Designing a minibinder against the DNA polymerase III chi subunit

The target is the DNA polymerase III chi subunit from Ectothiorhodospiraceae.

Target sequence: MTRVAFYLLAARDEQARRLFACRLARKVSRMGHHVHIHTPDAGSTDEMDRLLWTFEDIAFLPHGTDVNDPDSPVTVHDQAAPADRCDVLINLAPEVPEYFGRFERVADLVGGDATARARGRERYRFFKERGYPLEHHEIDP

Starting minibinder sequence: SEEKVREYLEKMKEFDEELGERLIEFFEKAAELLPKEGREQFEEILAAKMGAVISIIEEEGLDPDSPEAKELYRELDEGVDAALKTMLKRAKKQ

Predicted structure:
């Protein structure tokens, strides 16, 4: 059964949330798991793709927007999801993606602003009402 | 800019001639094989990564011949190579 973790960020700006997603993807990818990052729209996909190249000064994190490319241990897209390699899903969208149940783990990143927290509570309720294992972590700036 | 990239390439060659030559090859291959948008993105990534190494050596005083510097060169080489391969692959799939 999919396991769900909510990451409650104190930071209110979207860039901080995107950077946290990059760091989490790196950590999980280095453990040997595939990571898929779900974004709310094509512009957000583009911003995440660019940020994944540069969020580290020198090191790199292999990634791509072709969700089925075997050479991309991290994938990012606003609509598509990998057909296999469904280890970890990082959700940056306001809604729970319909394909979440294919993944072993879901990491839901909640921004610190009131609107993001309200939307995050709606997603938390969605998982809780359906009996998914839930945990949460508070992330300081 | 292309001027900044060329300036940084010369500095990298001074730090380690083999690395500098490989980075020049990556830069030239990008110019030859990528469409304008992909080439500009690659040049931006290349400049950012080289700038980070240059800053460590010149501003933090790392010996360019030290084992620590050689590790930075290896990381830079691998990252730039991966970036170029990725962008070439994306260009073919458009």

All structures and effects on binding described here are computed predictions, not measurements.

The first step is V80F, in the binder's helix 4, and it is predicted to boost binding greatly. Val80 has no lasting contact with the target, whereas the phenylalanine reaches target Phe60, probably filling a hydrophobic space that valine is too short to occupy. Elsewhere, binder Gln41 gains a hydrogen bond to target Asp49, and binder Ile56 meets target Ile58. This design becomes the current lead.

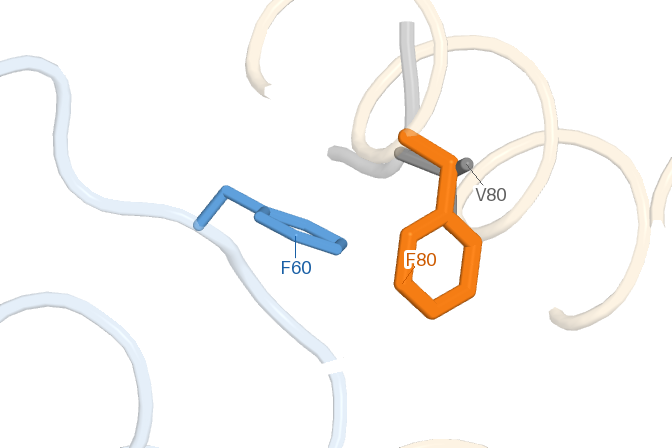
V80F beside target Phe60, with the old side chain in gray, the new one in orange and the target in blue. Dashes in these pictures mark polar contacts in a single prediction; the description keeps to bonds found in a majority of the models.

A83Y, a turn further along helix 4, ranks worse and is dropped. Alanine and tyrosine both lie against target Trp53 and Phe60, but their neighbors rearrange: binder Ile45 trades target Phe60 for Thr54, and the contacts just gained by binder Gln41 and Ile56 disappear. The ring seems to crowd a site that a methyl group already fills.

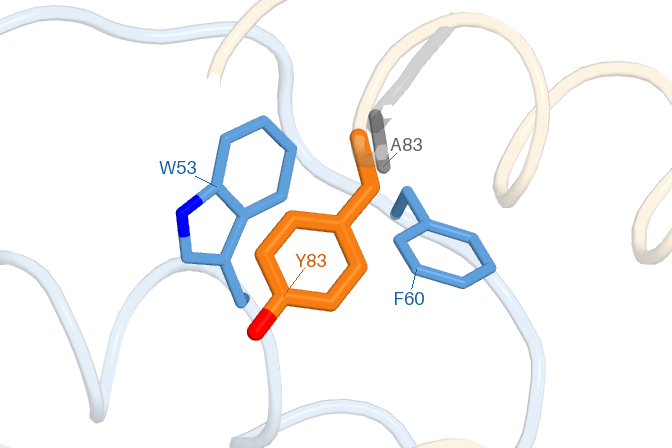
A83Y with target Trp53 and Phe60.

In helix 3, E44M is predicted to be neutral. Binder Glu44 forms a salt bridge with target Arg50, and methionine rests against that arginine instead. The packing may make up for the lost charge pair. The current lead keeps Glu44.

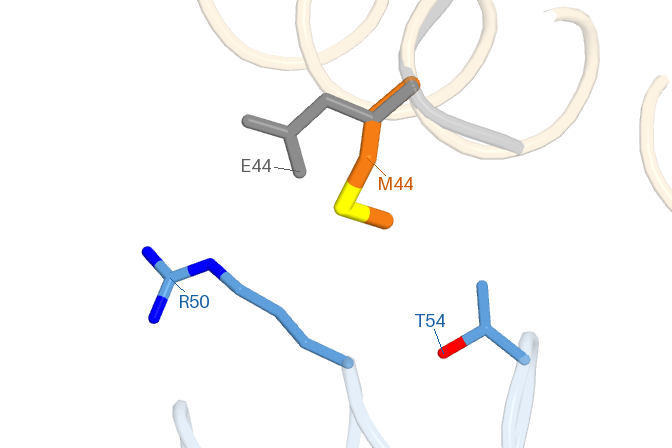
E44M near target Arg50 and Thr54.

The next step, K49W in helix 3, is predicted to destabilize the complex severely. Binder Lys49 hydrogen-bonds to the backbone of target Trp53, Glu56 and Ala59 while lying along Ile58 and Phe60. Tryptophan touches target Trp53 and Phe60, but keeps only the backbone bond to Trp53. A lysine's amino group can donate to several carbonyl oxygens at once, which a rigid indole cannot, and that likely explains the loss. Lys49 stays.

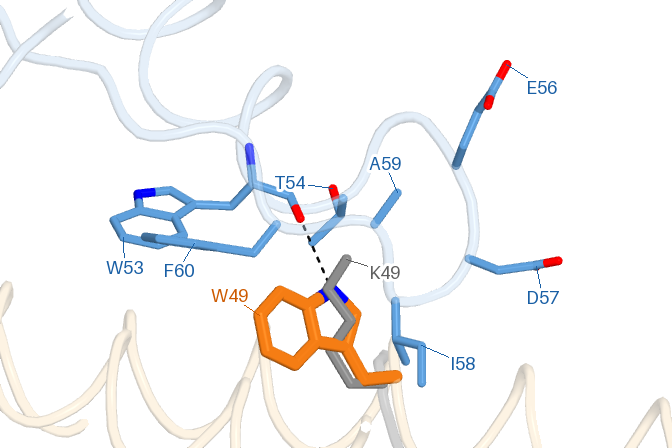
K49W among target Trp53, Glu56, Ile58, Ala59 and Phe60.

With R90K in helix 4, the design is a better predicted binder. Both residues form a salt bridge with target Asp49, and the only other change is that binder Ile56 lets go of target Ile58. Lysine's smaller charged tip may fit more easily, though the contacts do not show why it is preferred. The current lead is now V80F/R90K.

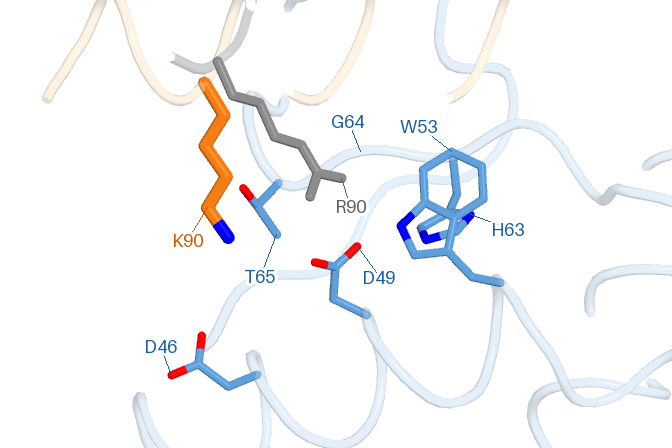
R90K with target Asp46, Asp49, Trp53 and His63.

L76M, also in helix 4, is predicted to be deleterious and is set aside. Either side chain only grazes target Ile58 and Phe60, and binder Ile56 even regains its contact with target Ile58. These contacts do not explain the decline.

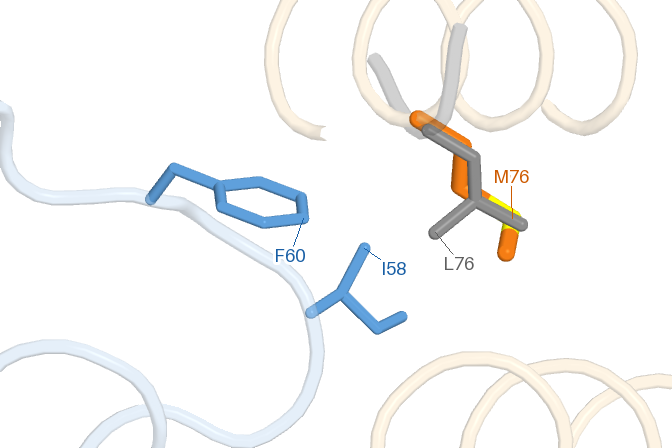
L76M next to target Ile58 and Phe60.

Over in helix 2, F26L ranks worse. Neither residue makes sustained contact with the target, so the effect is presumably indirect, perhaps through looser packing among the binder's own helices. Phe26 is retained.

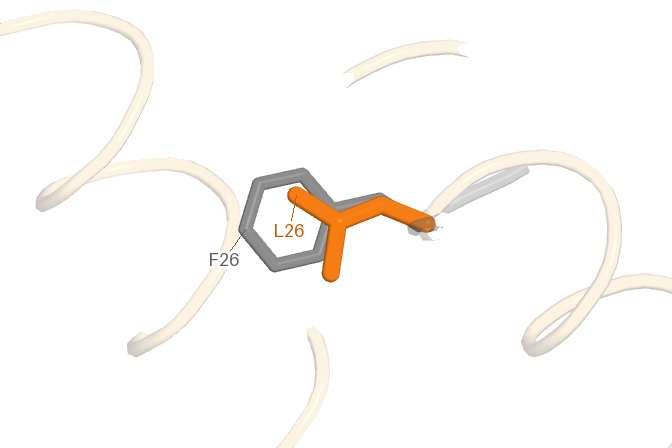
F26L, with no target residue close enough to be drawn.

L72M, in helix 4, leaves predicted binding about the same. Methionine takes over leucine's contact with target Ile58, as one might expect from a hydrophobic residue of similar size. Around that isoleucine, binder Ile56 and Glu75 come into contact while binder Val53 withdraws. The substitution is not kept.

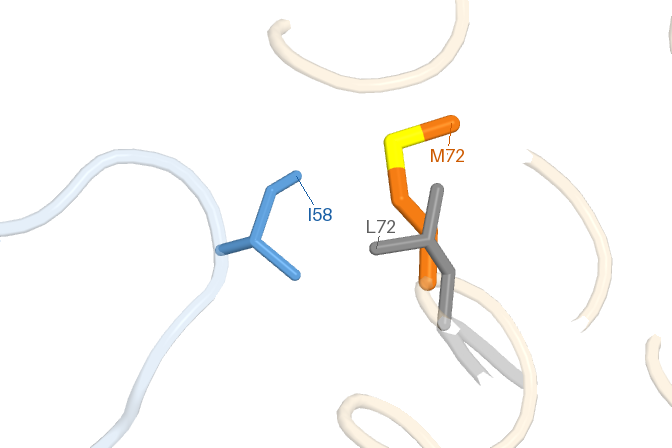
L72M beside target Ile58.

A82L, on the same helix, is predicted to stabilize the complex. In the current lead, binder Ala82 has no consistent partner on the target, but leucine extends to target Trp53 and Pro62, whose rings offer a plausible resting place for a branched hydrocarbon. Binder Gln41 also meets target Arg50, and binder Glu75 replaces Val53 against target Ile58. The current lead becomes V80F/A82L/R90K.

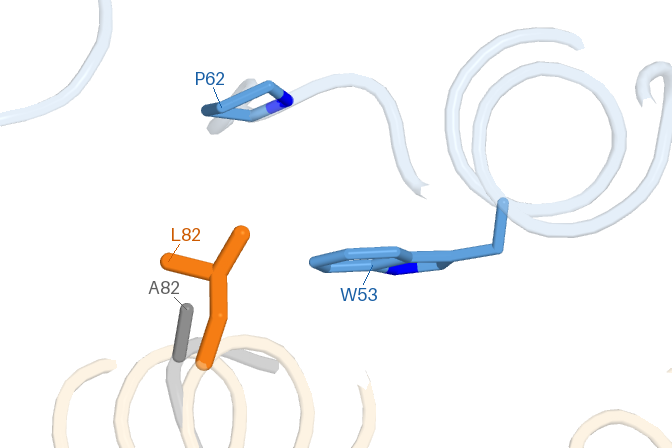
A82L with target Trp53 and Pro62.

The following step, I45L in helix 3, ranks about level with the current lead. Both isomers sit against target Trp53 and Phe60, suggesting that the exact branching matters little here. Binder Glu37 comes near the like-charged target Asp46, and binder Gln41 leaves target Arg50, with no evident net cost. Ile45 remains.

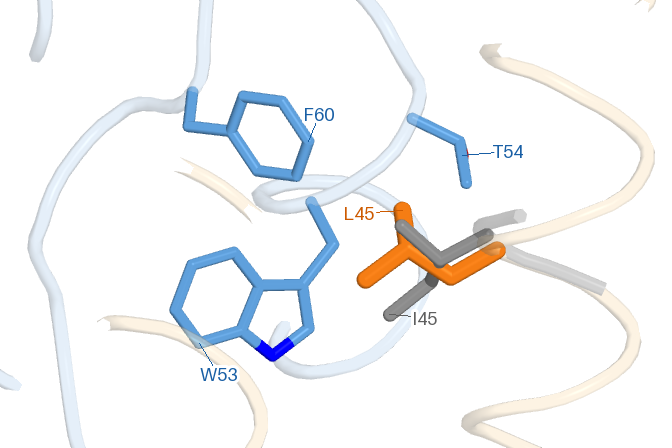
I45L near target Trp53, Thr54 and Phe60.

L72D puts a negative charge on helix 4 and is predicted to be neutral. Aspartate still touches target Ile58, where binder Val53 takes the place of Glu75. Burying a charge is usually costly, so this tolerance suggests that position 72 is partly exposed to water. The current lead is unchanged.

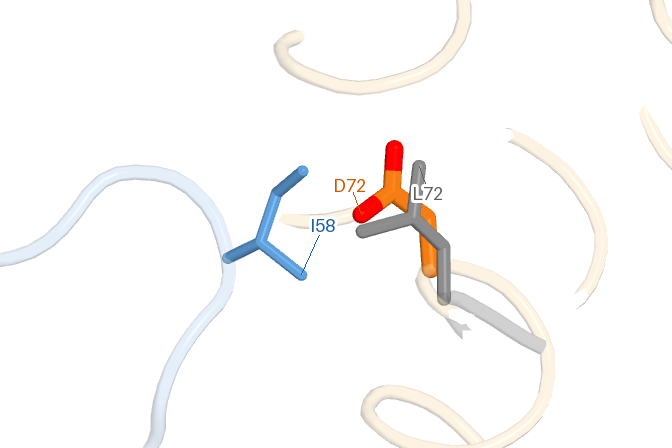
L72D beside target Ile58.

Back in helix 3, K49Q gives a far poorer predicted binder and is discarded. Glutamine hydrogen-bonds to the backbone of target Trp53 and Ile58 but loses lysine's bonds to Glu56 and Ala59. Binder Ile45 and Ala83 also come away from target Phe60. Being polar and flexible is apparently not enough: this backbone site seems to need lysine's reach and positively charged tip.

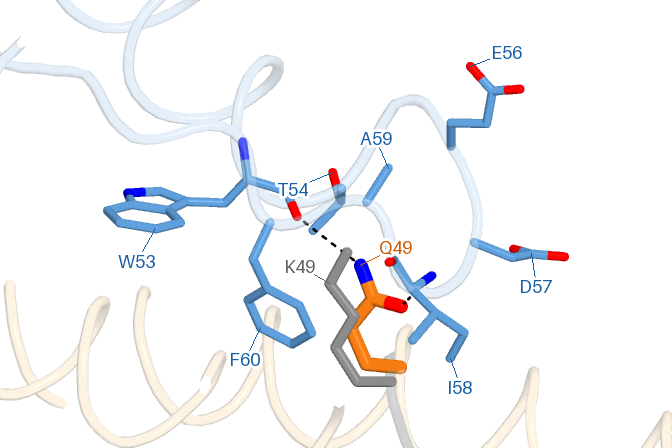
K49Q among target Trp53, Glu56, Ile58, Ala59 and Phe60.

A83F, in helix 4, is predicted to diminish binding sharply. The ring contacts target Trp53 and Phe60, as alanine does, but binder Ile45 again shifts from target Phe60 to Thr54. Binder Met87 and Glu75 lose target Trp53 and Ile58, respectively. Since phenylalanine and tyrosine both fare poorly, bulk is a likelier cause than tyrosine's hydroxyl group. Ala83 stays.

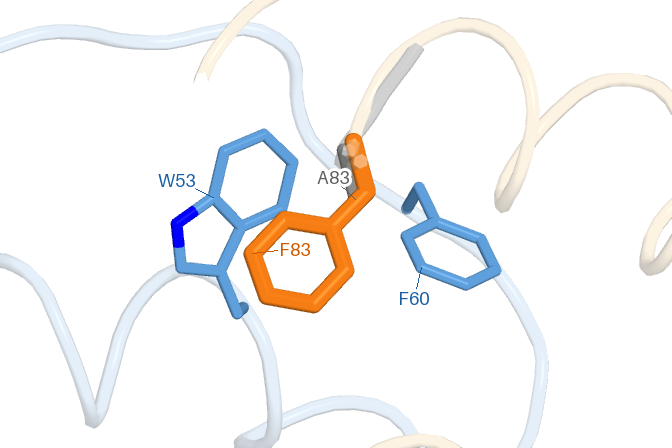
A83F with target Trp53 and Phe60.

Predicted binding hardly changes with Q41L in helix 3. Leucine leans on target Arg50 as glutamine does, so that contact appears not to require a polar group. Extra packing of binder Glu44 against target Arg50, and of binder Val53 against target Ile58, brings no clear gain, and Gln41 is kept.

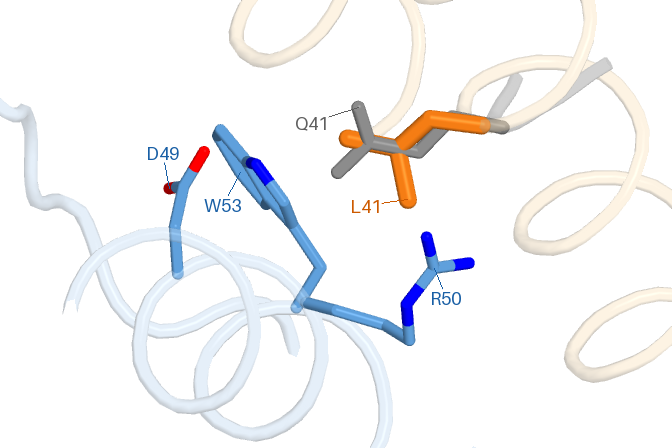
Q41L near target Asp49, Arg50 and Trp53.

L72Y brings an aromatic ring to helix 4 and ranks about the same. Tyrosine maintains the contact with target Ile58 and binder Val53 joins it, while binder Ala83 loses target Phe60. There seems to be room for a ring here but no reward for one, so the substitution is not carried forward.

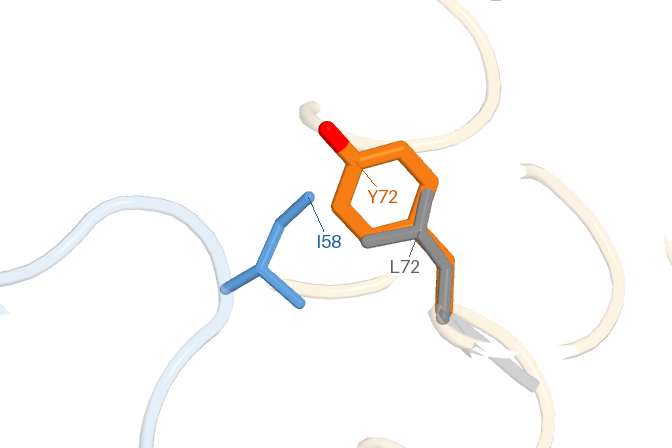
L72Y beside target Ile58.

K90D reverses a charge in helix 4 and is predicted to be deleterious. Lysine's salt bridge with target Asp49 gives way to a close approach between negative charges. The new aspartate does hydrogen-bond to target Thr65 and to the backbone of Thr65 and Asp66, but this apparently cannot offset turning attraction into repulsion. Lys90 remains.

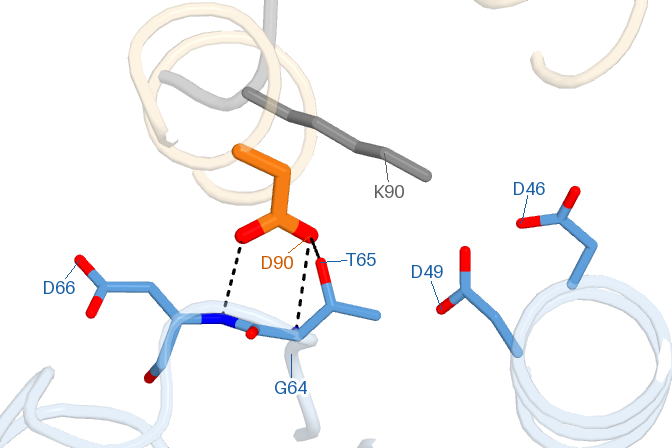
K90D with target Asp46, Asp49, Thr65 and Asp66.

L72Q, in helix 4, ranks worse and is dropped. Glutamine touches target Ile58 just as leucine does, and polarity alone is an unlikely cause, since aspartate is tolerated. The cost may lie further away, where binder Gln41, Leu82 and Ala83 lose target Arg50, Trp53 and Phe60, respectively. Why glutamine would prompt this is unclear.

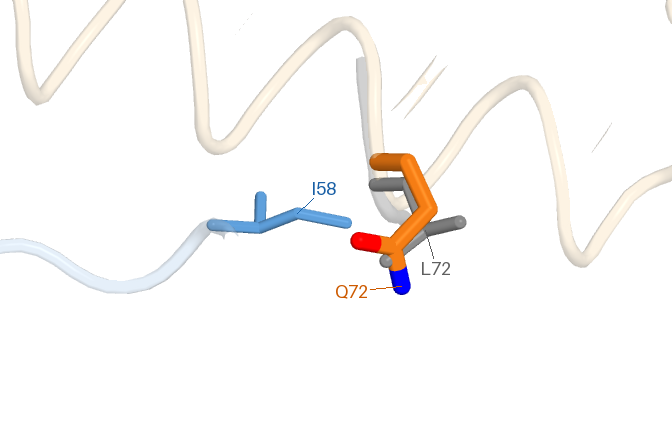
L72Q beside target Ile58.

K90R restores the starting residue in helix 4 and is predicted to diminish binding. The salt bridge with target Asp49 persists, but binder Leu82 loses target Trp53, and binder Gln41 leaves target Arg50 to hydrogen-bond with Asp49. Arginine's broader tip may unsettle its surroundings. Lysine, which ranks better both with and without Leu82 in the binder, is retained.

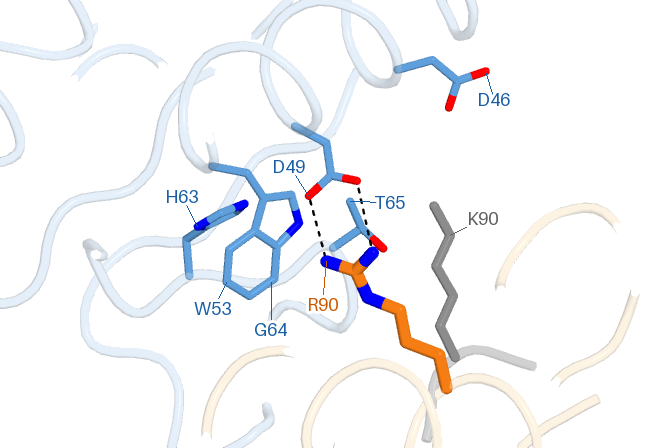
K90R with target Asp46, Asp49, Trp53 and His63.

Q41E, in helix 3, is predicted to be neutral and is not adopted. Glutamate keeps glutamine's contact with target Arg50 but brings a negative charge close to target Asp49. Attraction to the arginine and repulsion from the aspartate may roughly cancel.

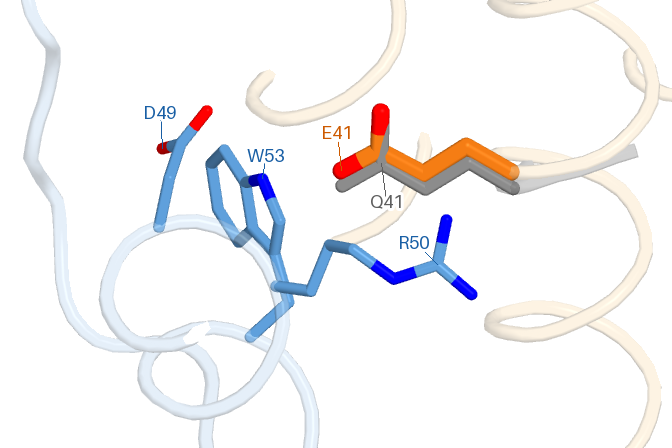
Q41E near target Asp49, Arg50 and Trp53.

The best design overall is V80F/A82L/R90K. It is a far better predicted binder than the starting design, and its interface is modelled with confidence.

Final sequence: SEEKVREYLEKMKEFDEELGERLIEFFEKAAELLPKEGREQFEEILAAKMGAVISIIEEEGLDPDSPEAKELYRELDEGFDLALKTMLKKAKKQ

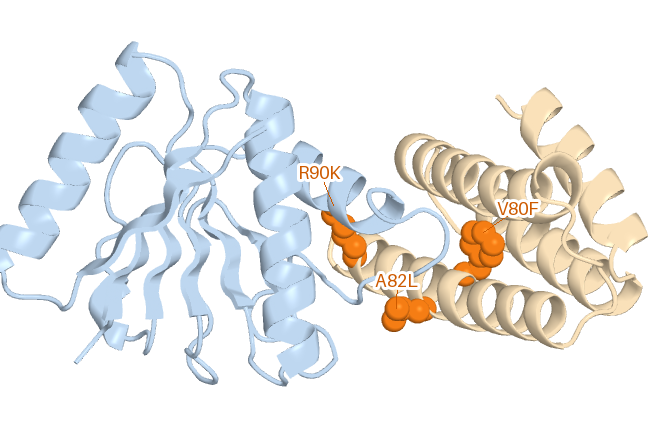
The final complex, with the target in pale blue, the binder in pale orange and the side chains of V80F/A82L/R90K as orange spheres.

The predictions favor a binder whose helices 3 and 4 cover the hydrophobic surface formed by target Trp53, Ile58, Phe60 and Pro62, with each side chain sized to its space. That means a phenylalanine at binder position 80 to reach target Phe60, a leucine at 82 to span target Trp53 and Pro62, and a small alanine at 83. Isoleucine or leucine serves at binder position 45.

They also favor lysine at binder position 49, where it bonds to the backbone of target Trp53, Glu56 and Ala59, and at position 90, opposite target Asp49. Binder Lys89 pairs with target Asp69 and Asp71, and binder Lys93 with target Asp66, although no step tests their contribution. Binder positions 41, 44 and 72 accept most of the substitutions tried, without any predicted gain.

The changes to avoid most, going by the predictions, are replacing binder Lys49 and putting an aromatic ring at position 83. Smaller predicted penalties come with aspartate or arginine at binder position 90, glutamine at 72, methionine at 76 and leucine at 26.